Mutating a nanobody against a clostridial HPr protein

The target is an HPr family phosphocarrier protein from Clostridium: MIQNYVKINNKTGIHAIPATMITKVAREFEARISMFKSTDYCNACVSTDILSMNLVHGDELLLVAEGYDELQAIEEMKKLIESDFGI

The starting binder is a nanobody, numbered sequentially along its chain: QVQLQESGGGLVQAGGSLRLSCATSTHLSGLIFVAWFRQAPGKEREFVAVLFPLTGRTDYANSVKNRFTISRDNAKNTVYLQMNSLKPEDTAVYYCAALLLEDIYSPNGQFDNWGQGTQVTVSS

Predicted structure:
């Protein structure tokens, strides 16, 4: 299991398009990936769970990954989540 | 599963301080987080503070920021809540809760690891 911090840099936060992009990348890994804002958390493979967290610009999250590819999963998820999602 | 035991509650004057303890039955590094919640009479249980033992990250409800501090002692498997500048609205039963790795993908997204609670009463 590995954990790392990410910050939402996208000015519009995590709406349906970023949430879908997150789930697509998360599903490429064998590791189980979750995201925490305080005690609220979601499965990164489920876009409706991500949307229910109401993530906005400037929010900081803890990424948690557990599996044989957990290092690669954290690296790619952090890169995506801290991006502007090409929008 | 983990067993949690709160202690340190009591009666205190407004402006005073208390320190709550949450003893855990397992090493803190086996937990995703340990958190404090509180419930006042007639109100829903509300988040107070959280600690992530592996990273040391903490977070707080806005109503307690700069007054409360969550901390830990890994050797004692204990998490603390230092409560300063207490107000009558801080009166509640305080619960500690923990999330285990195996709980992360619970179907309802809830965690079952709660202490029995400790009463904090702040007189005006």
């Amino acid at each position: 299991m590995i954990q790392n911090y990410v910050k939402i840099n996208n000015k519009t936060g995590i709406h349906a398009i970023p949430a879908t992009m997150i789930t697509k990348v998360a599903r490429e890994f064998e590791a189980r990936i979750s995201m925490f804002k305080s005690t609220d958390y979601c499965n990164a493979c489920v876009s409706t769970d991500i949307l229910s967290m109401n993530l906005v610009h400037g929010d900081e999250l803890l990424l948690v990954a557990e599996g044989y590819d957990e290092l690669q999963a954290i690296e790619e998820m952090k890169k995506l989540i801290e991006s502007d999602f090409g929008i | 599963q983990v067993q949690l035991q709160e202690s340190g509650g009591g009666l205190v004057q407004a402006g005073g301080s208390l320190r709550l303890s949450c003893a855990t039955s397992t090493h803190l590094s086996g937990l995703i987080f340990v958190a404090w919640f509180r419930q006042a009479p007639g109100k829903e249980r509300e988040f107070v503070a959280v600690l992530f033992p592996l990273t040391g990250r903490t977070d707080y409800a806005n109503s307690v920021k700069n007054r409360f501090t969550i901390s830990r002692d890994n050797a004692k498997n204990t998490v603390y809540l230092q409560m300063n500048s207490l107000k009558p609205e801080d009166t509640a039963v305080y619960y500690c809760a923990a999330l285990l790795l195996e709980d992360i993908y619970s179907p309802n997204g809830q965690f079952d690891n709660w202490g029995q609670g400790t009463q904090v009463t702040v007189s005006s």

Every structure and binding outcome here comes from computation rather than experiment.

The first mutant changes binder glycine 109 to asparagine, in CDR3, and the predicted verdict is neutral. The glycine's backbone hydrogen-bonds to target Tyr41, which the asparagine only grazes. Binder Thr55 also leaves target Tyr5, and binder Tyr105 loses its hydrogen bond to the backbone of target Arg32. The contacts do not explain why these losses cost so little. The starting design remains the template, the best design so far, on which each new mutant is built.

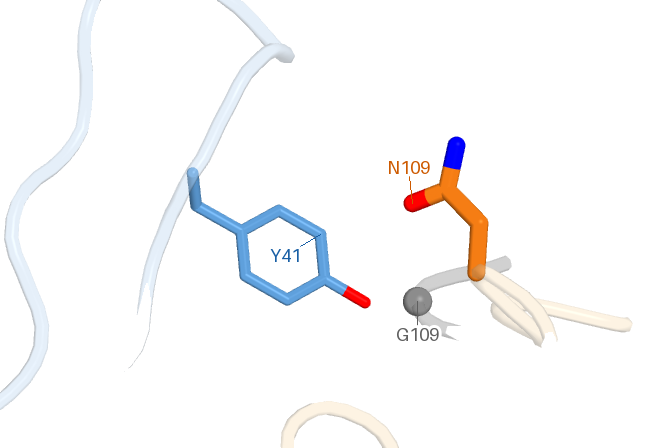
Glycine 109 to asparagine is shown beside target Tyr41, with the old residue gray, the new one orange and the target's residues blue. Throughout, dashed lines are the polar contacts of just the one model drawn; the text counts only contacts that most of the models share.

Looking at leucine 99 to isoleucine, isoleucine 104 to tyrosine and tyrosine 105 to glutamate, all in CDR3, the predicted verdict is strongly unfavorable. In the template, binder Leu99 and Ile104 cover target Phe36, while binder Tyr105 hydrogen-bonds to the backbone of target Arg32 and Ile33. The mutant has no reliable modelled pose. Reshaping this hydrophobic cluster while adding a charge may disrupt it, but no single mutation can be blamed.

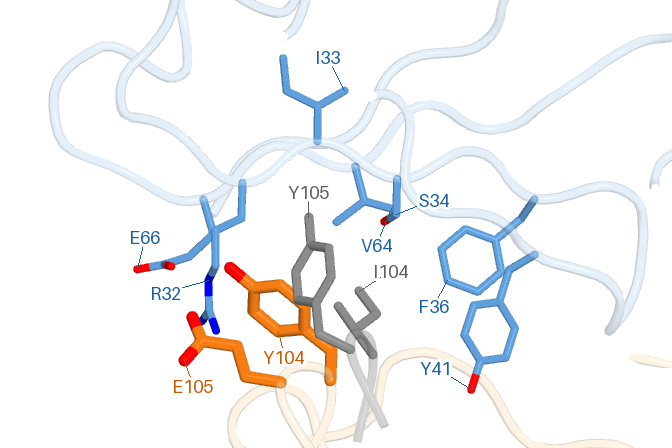
Isoleucine 104 to tyrosine and tyrosine 105 to glutamate are laid onto the template's pose near target Arg32, Ile33, Ser34 and Phe36.

There is reason to expect that combining aspartate 59 to glycine, leucine 101 to histidine and isoleucine 104 to methionine makes binding much weaker. Binder Asp59, in CDR2, hydrogen-bonds to target Ser38, which needs a side chain that glycine lacks. In CDR3, Leu101 rests against target Met1 and Glu66, and Ile104 against target Phe36. The mutant cannot be placed with confidence, and the causes stay entangled.

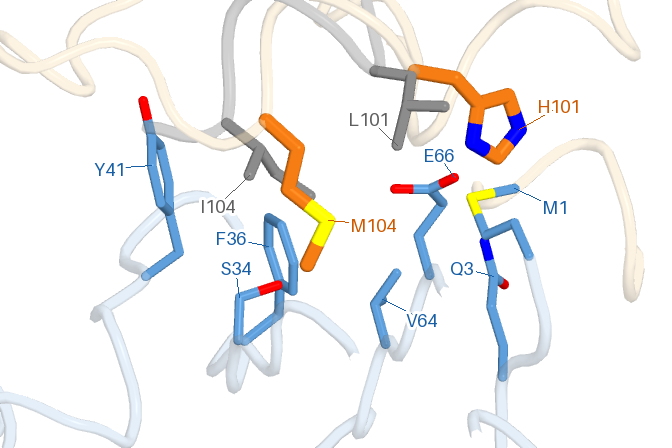
Isoleucine 104 to methionine and leucine 101 to histidine are laid onto the template's pose near target Met1, Phe36 and Glu66.

At a quick look, leucine 54 to histidine, in CDR2, seems neutral for predicted binding. Both side chains lie against target Gln3, suggesting that this contact need not be hydrophobic. Binder Ile104 gains contact with target Ser34, while binder Leu101 leaves target Met1 and binder Tyr105 loses its bond to target Arg32. The template is unchanged.

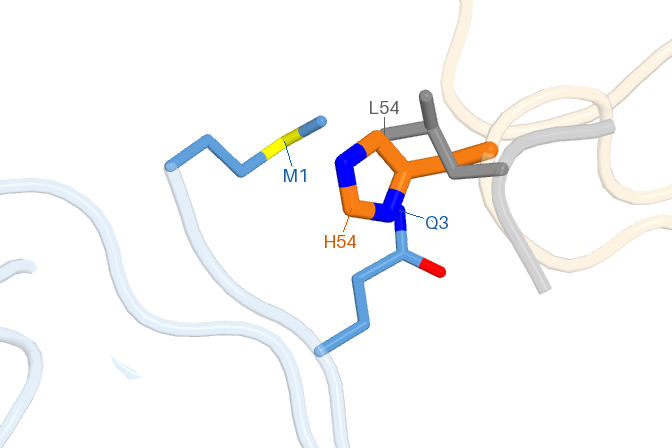
Leucine 54 to histidine is shown with target Met1 and Gln3.

After isoleucine 32 to phenylalanine, phenylalanine 52 to asparagine and leucine 54 to phenylalanine, predicted binding deteriorates. In the template, Ile32 of CDR1 touches target Met1 and Phe36. In CDR2, Phe52 touches target Phe36 and Leu62, and Leu54 touches target Gln3. A polar asparagine may suit that nonpolar surface poorly, but with several mutations and no dependable pose, this is only a guess.

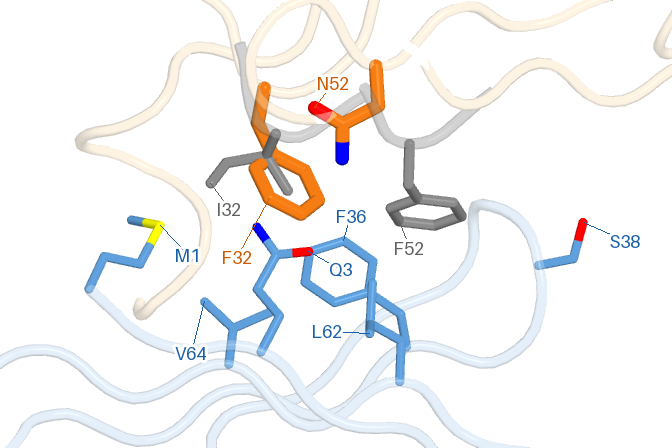
Isoleucine 32 to phenylalanine and phenylalanine 52 to asparagine are shown near target Phe36, Leu62 and Val64.

For isoleucine 32 to phenylalanine alone, the predicted verdict is a gain. The ring keeps target Phe36 and trades target Met1 for Val64, plausibly covering the hydrophobic face of the target's strands better. Binder Phe52 withdraws from target Phe36 and Leu62, and binder Leu54 from target Gln3. Hydrogen bonds appear from binder Arg57 to target Tyr5 and from the backbone of binder Ile104 to target Ser34. This mutant becomes the template, and it shows how a helpful mutation can hide in an unfavorable combination.

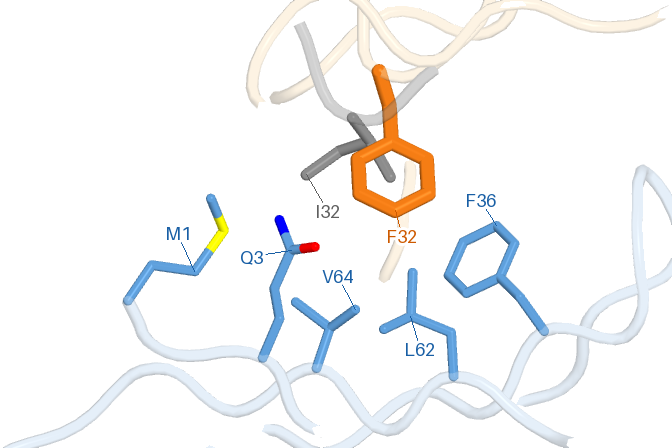
Isoleucine 32 to phenylalanine is shown with target Met1, Phe36, Leu62 and Val64.

Looking at isoleucine 104 to valine, tyrosine 105 to phenylalanine and glycine 109 to asparagine together, the predicted verdict is favorable. Binder Val104 keeps the backbone bond to target Ser34 and the contact with target Phe36. Binder Tyr105 has by now settled against target Arg32, Ile33, Ser34, Val64 and Glu66. Phenylalanine keeps these and adds target Met1 and Ala65, though a backbone bond to target Asn43 goes. Binder Asn109 makes no lasting contact, and binder Phe52 regains target Leu62. Slightly smaller side chains may let CDR3 sit more snugly, but the credit cannot be divided here. All three mutations enter the template.

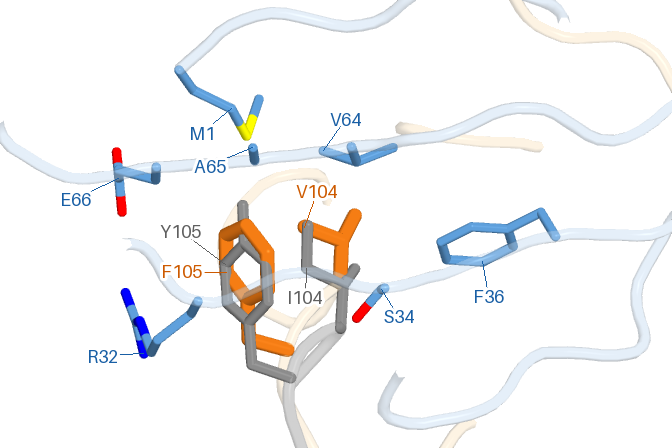
Tyrosine 105 to phenylalanine and isoleucine 104 to valine are shown with target Arg32, Ser34, Phe36, Val64 and Glu66.

There is reason to expect that arginine 57 to tryptophan, phenylalanine 105 to leucine and serine 106 to tyrosine together make binding much weaker. Binder Arg57 lies on target Tyr5 and forms a salt bridge with target Glu60, which tryptophan cannot do. Leucine lacks the broad ring of binder Phe105, and tyrosine adds bulk where binder Ser106 only brushes target Tyr41. No trustworthy pose emerges, and any of these could be responsible.

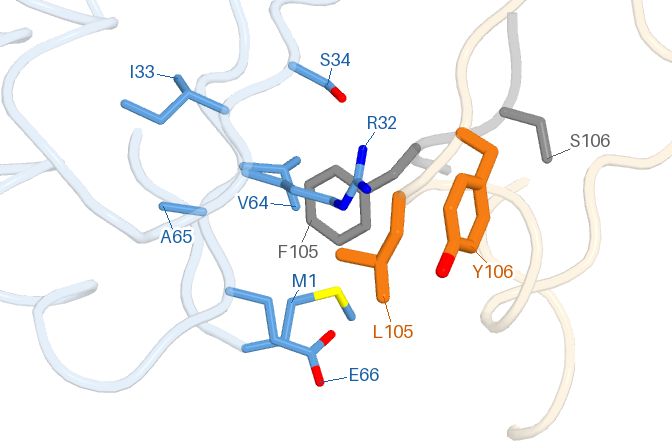
Phenylalanine 105 to leucine and serine 106 to tyrosine are shown near target Arg32, Ser34, Val64 and Glu66.

At a quick look, phenylalanine 32 to alanine seems to hurt predicted binding badly. In this template the ring spans target Phe36, Leu62 and Val64, whereas alanine holds no steady contact. Binder Phe33 and Phe52 pick up target Phe36, but apparently cannot replace a large side chain seated on the patch itself.

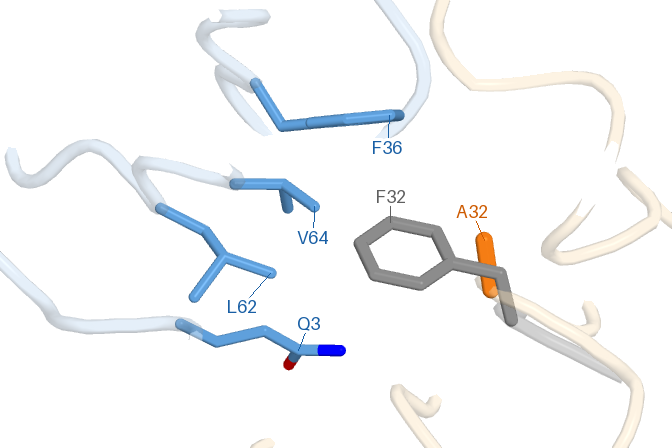
Phenylalanine 32 to alanine is shown with target Phe36, Leu62 and Val64.

After phenylalanine 32 to tyrosine, predicted binding deteriorates. The tyrosine retains target Phe36 and Val64 and hydrogen-bonds to target Gln3, but loses target Leu62. Accommodating the hydroxyl may draw the ring off part of the hydrophobic patch. A new hydrogen bond is not automatically a gain, since both partners must give up bonds to water. Phe32 stays.

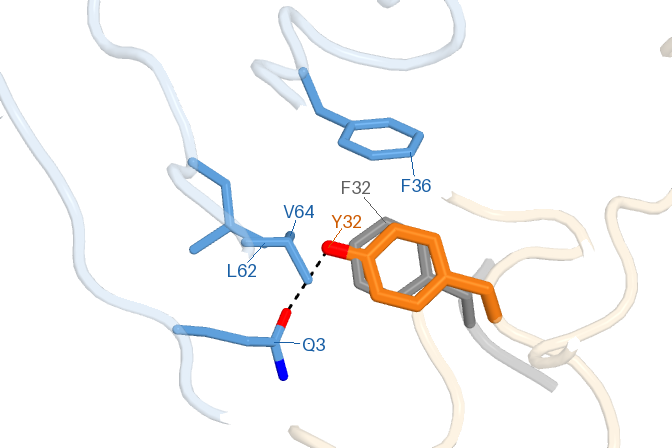
Phenylalanine 32 to tyrosine is shown with target Gln3, Phe36, Leu62 and Val64.

For leucine 54 to valine, the predicted verdict is neutral. The leucine now only skims target Gln3, and the shorter valine has no persistent contact. Together with the histidine result, this suggests that binder position 54 contributes little. The template keeps leucine.

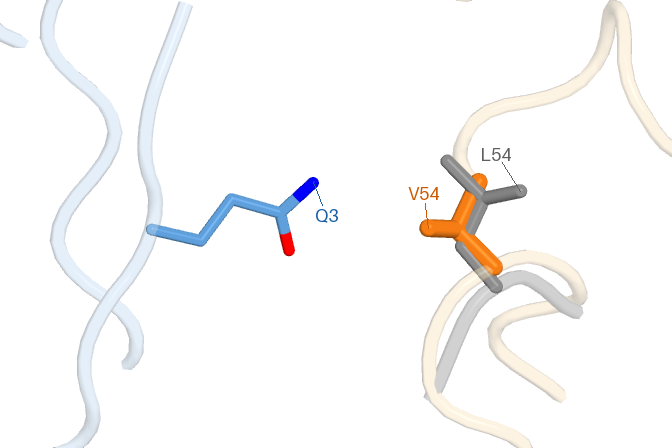
Leucine 54 to valine is shown beside target Gln3.

Looking at phenylalanine 105 to glutamate, the predicted verdict is strongly unfavorable. The ring lies across target Arg32 to Ser34 and Val64 to Glu66, and the mutant yields no credible pose. Although glutamate could in principle pair with target Arg32, it probably sacrifices too much packing and brings a negative charge near target Glu66.

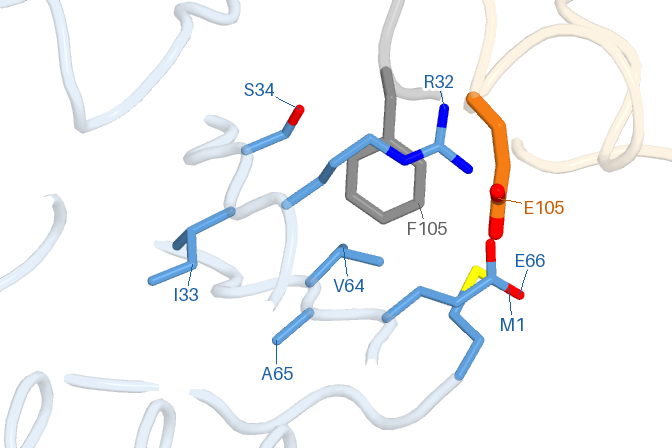
Phenylalanine 105 to glutamate is laid onto the template's pose near target Arg32, Ile33, Val64 and Glu66.

There is reason to expect that phenylalanine 105 to alanine makes binding much weaker. Again the binder cannot be confidently positioned. Alanine removes the ring without adding a charge, so losing the broad contact across the target's strands seems damaging in itself. The template keeps Phe105.

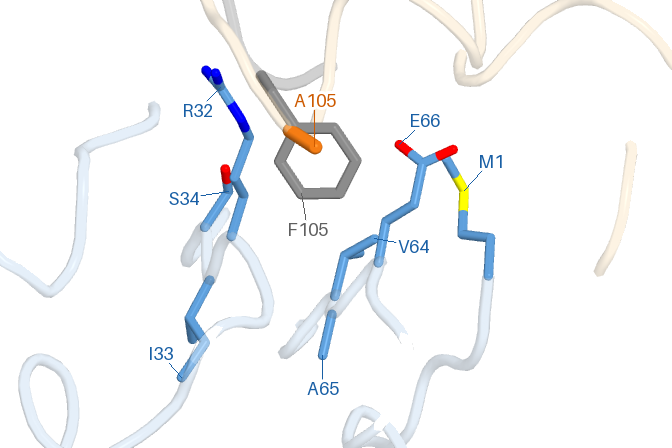
Phenylalanine 105 to alanine is shown with target Arg32, Ile33, Ser34, Val64 and Glu66.

At a quick look, valine 104 to isoleucine, which restores the starting residue, seems to hurt predicted binding. Isoleucine preserves the contacts with target Ser34 and Phe36 and also reaches target Val64, but binder Phe105 loses target Met1. The extra carbon may crowd the neighboring ring. This isolates a preference for valine in this template, and valine stays.

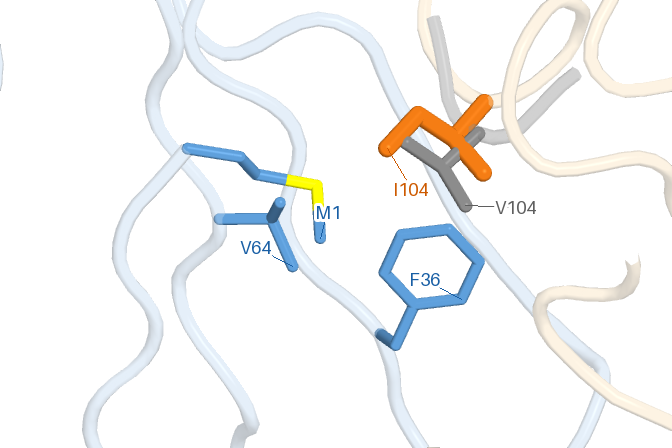
Valine 104 to isoleucine is shown with target Met1, Phe36 and Val64.

After phenylalanine 52 to isoleucine, predicted binding remains comparable. The ring sits against target Ser38 and Leu62, while isoleucine only brushes target Gln3 and Tyr5. The ring may be dispensable because binder Phe32 already covers target Leu62. The template keeps Phe52.

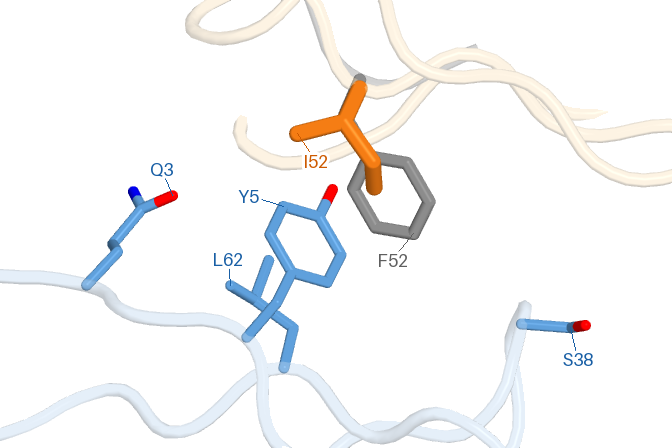
Phenylalanine 52 to isoleucine is shown with target Gln3, Tyr5, Ser38 and Leu62.

For asparagine 108 to arginine, in CDR3, the predicted verdict is a gain. The asparagine rests on target Tyr41 and hydrogen-bonds to its backbone. The longer, positive arginine forms a salt bridge with target Asp40, lies against target Cys42 and the helical Asp49 and Ser52, and hydrogen-bonds to the backbone of Ser52. Binder Ser106 and Asn109 now hydrogen-bond to target Tyr41, and Asn109 to target Asp40 as well. Arginine's reach and charge probably suit this acidic region and help seat the surrounding loop. This mutant becomes the template.

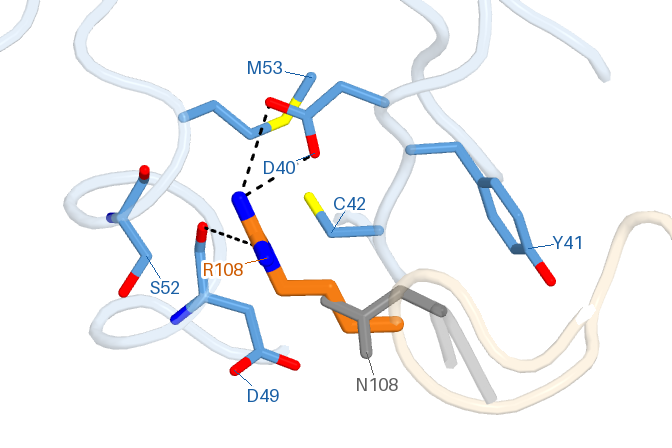
Asparagine 108 to arginine is shown with target Asp40, Tyr41, Cys42, Asp49 and Ser52.

Looking at phenylalanine 32 to isoleucine, a return to the starting residue, the predicted verdict is strongly unfavorable. Isoleucine touches target Met1 and Phe36 but gives up Leu62 and Val64. Binder Val104 loses its bond to target Ser34, and binder Phe105 loses target Val64. Renewed CDR2 contacts with target Gln3, Tyr5 and Phe36 do not compensate. The ring thus appears to support CDR3's position as well as packing directly, and it stays.

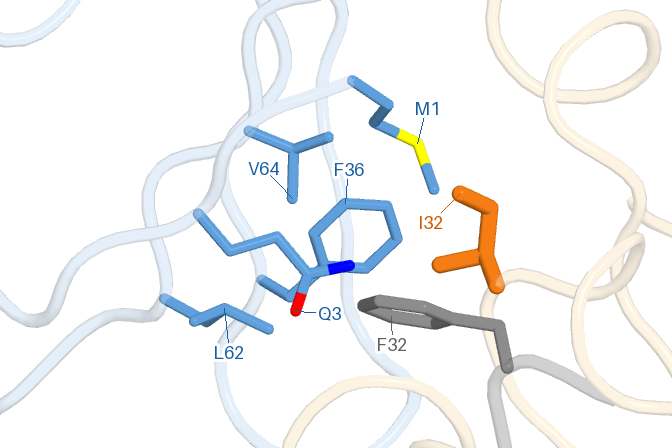
Phenylalanine 32 to isoleucine is shown with target Met1, Phe36, Leu62 and Val64.

The best design overall carries Phe32, Val104, Phe105, Arg108 and Asn109. It has a confidently modelled interface and is predicted to bind far better than the starting nanobody.

Its sequence is: QVQLQESGGGLVQAGGSLRLSCATSTHLSGLFFVAWFRQAPGKEREFVAVLFPLTGRTDYANSVKNRFTISRDNAKNTVYLQMNSLKPEDTAVYYCAALLLEDVFSPRNQFDNWGQGTQVTVSS

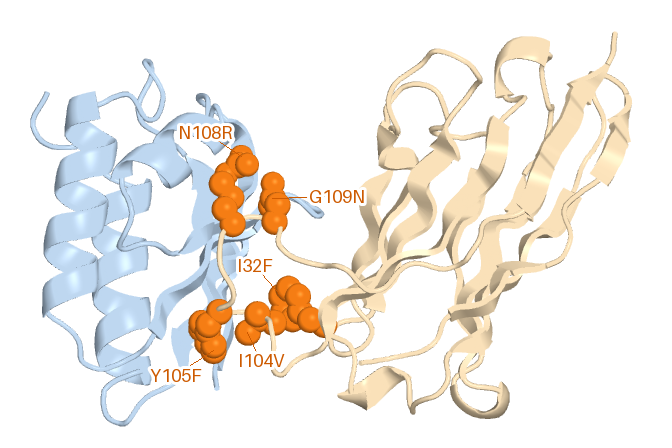
The final complex is shown with the target pale blue, the binder pale orange and the side chains that differ from the start as orange spheres.

The predictions favor a binder that covers the target's exposed strands with well-fitted hydrophobic side chains. Binder position 32 does best with phenylalanine, over target Phe36, Leu62 and Val64. Position 105 favors a ring across target Arg32 to Ser34 and Val64 to Glu66. Beside it, position 104 prefers compact valine, with its backbone bonded to target Ser34. At the acidic region around target Asp40 and Asp49, the predictions favor arginine at binder position 108, accompanied by hydrogen bonds from the neighboring loop to target Tyr41.

Binder Arg57, Asp59 and Leu99 also make contacts, with target Glu60, Ser38 and Phe36 respectively, but their individual importance is untested. Binder positions 52 and 54 tolerate the single mutations tried. The predictions argue against alanine, isoleucine or tyrosine at binder position 32, alanine or glutamate at 105, and the extra bulk of isoleucine at 104.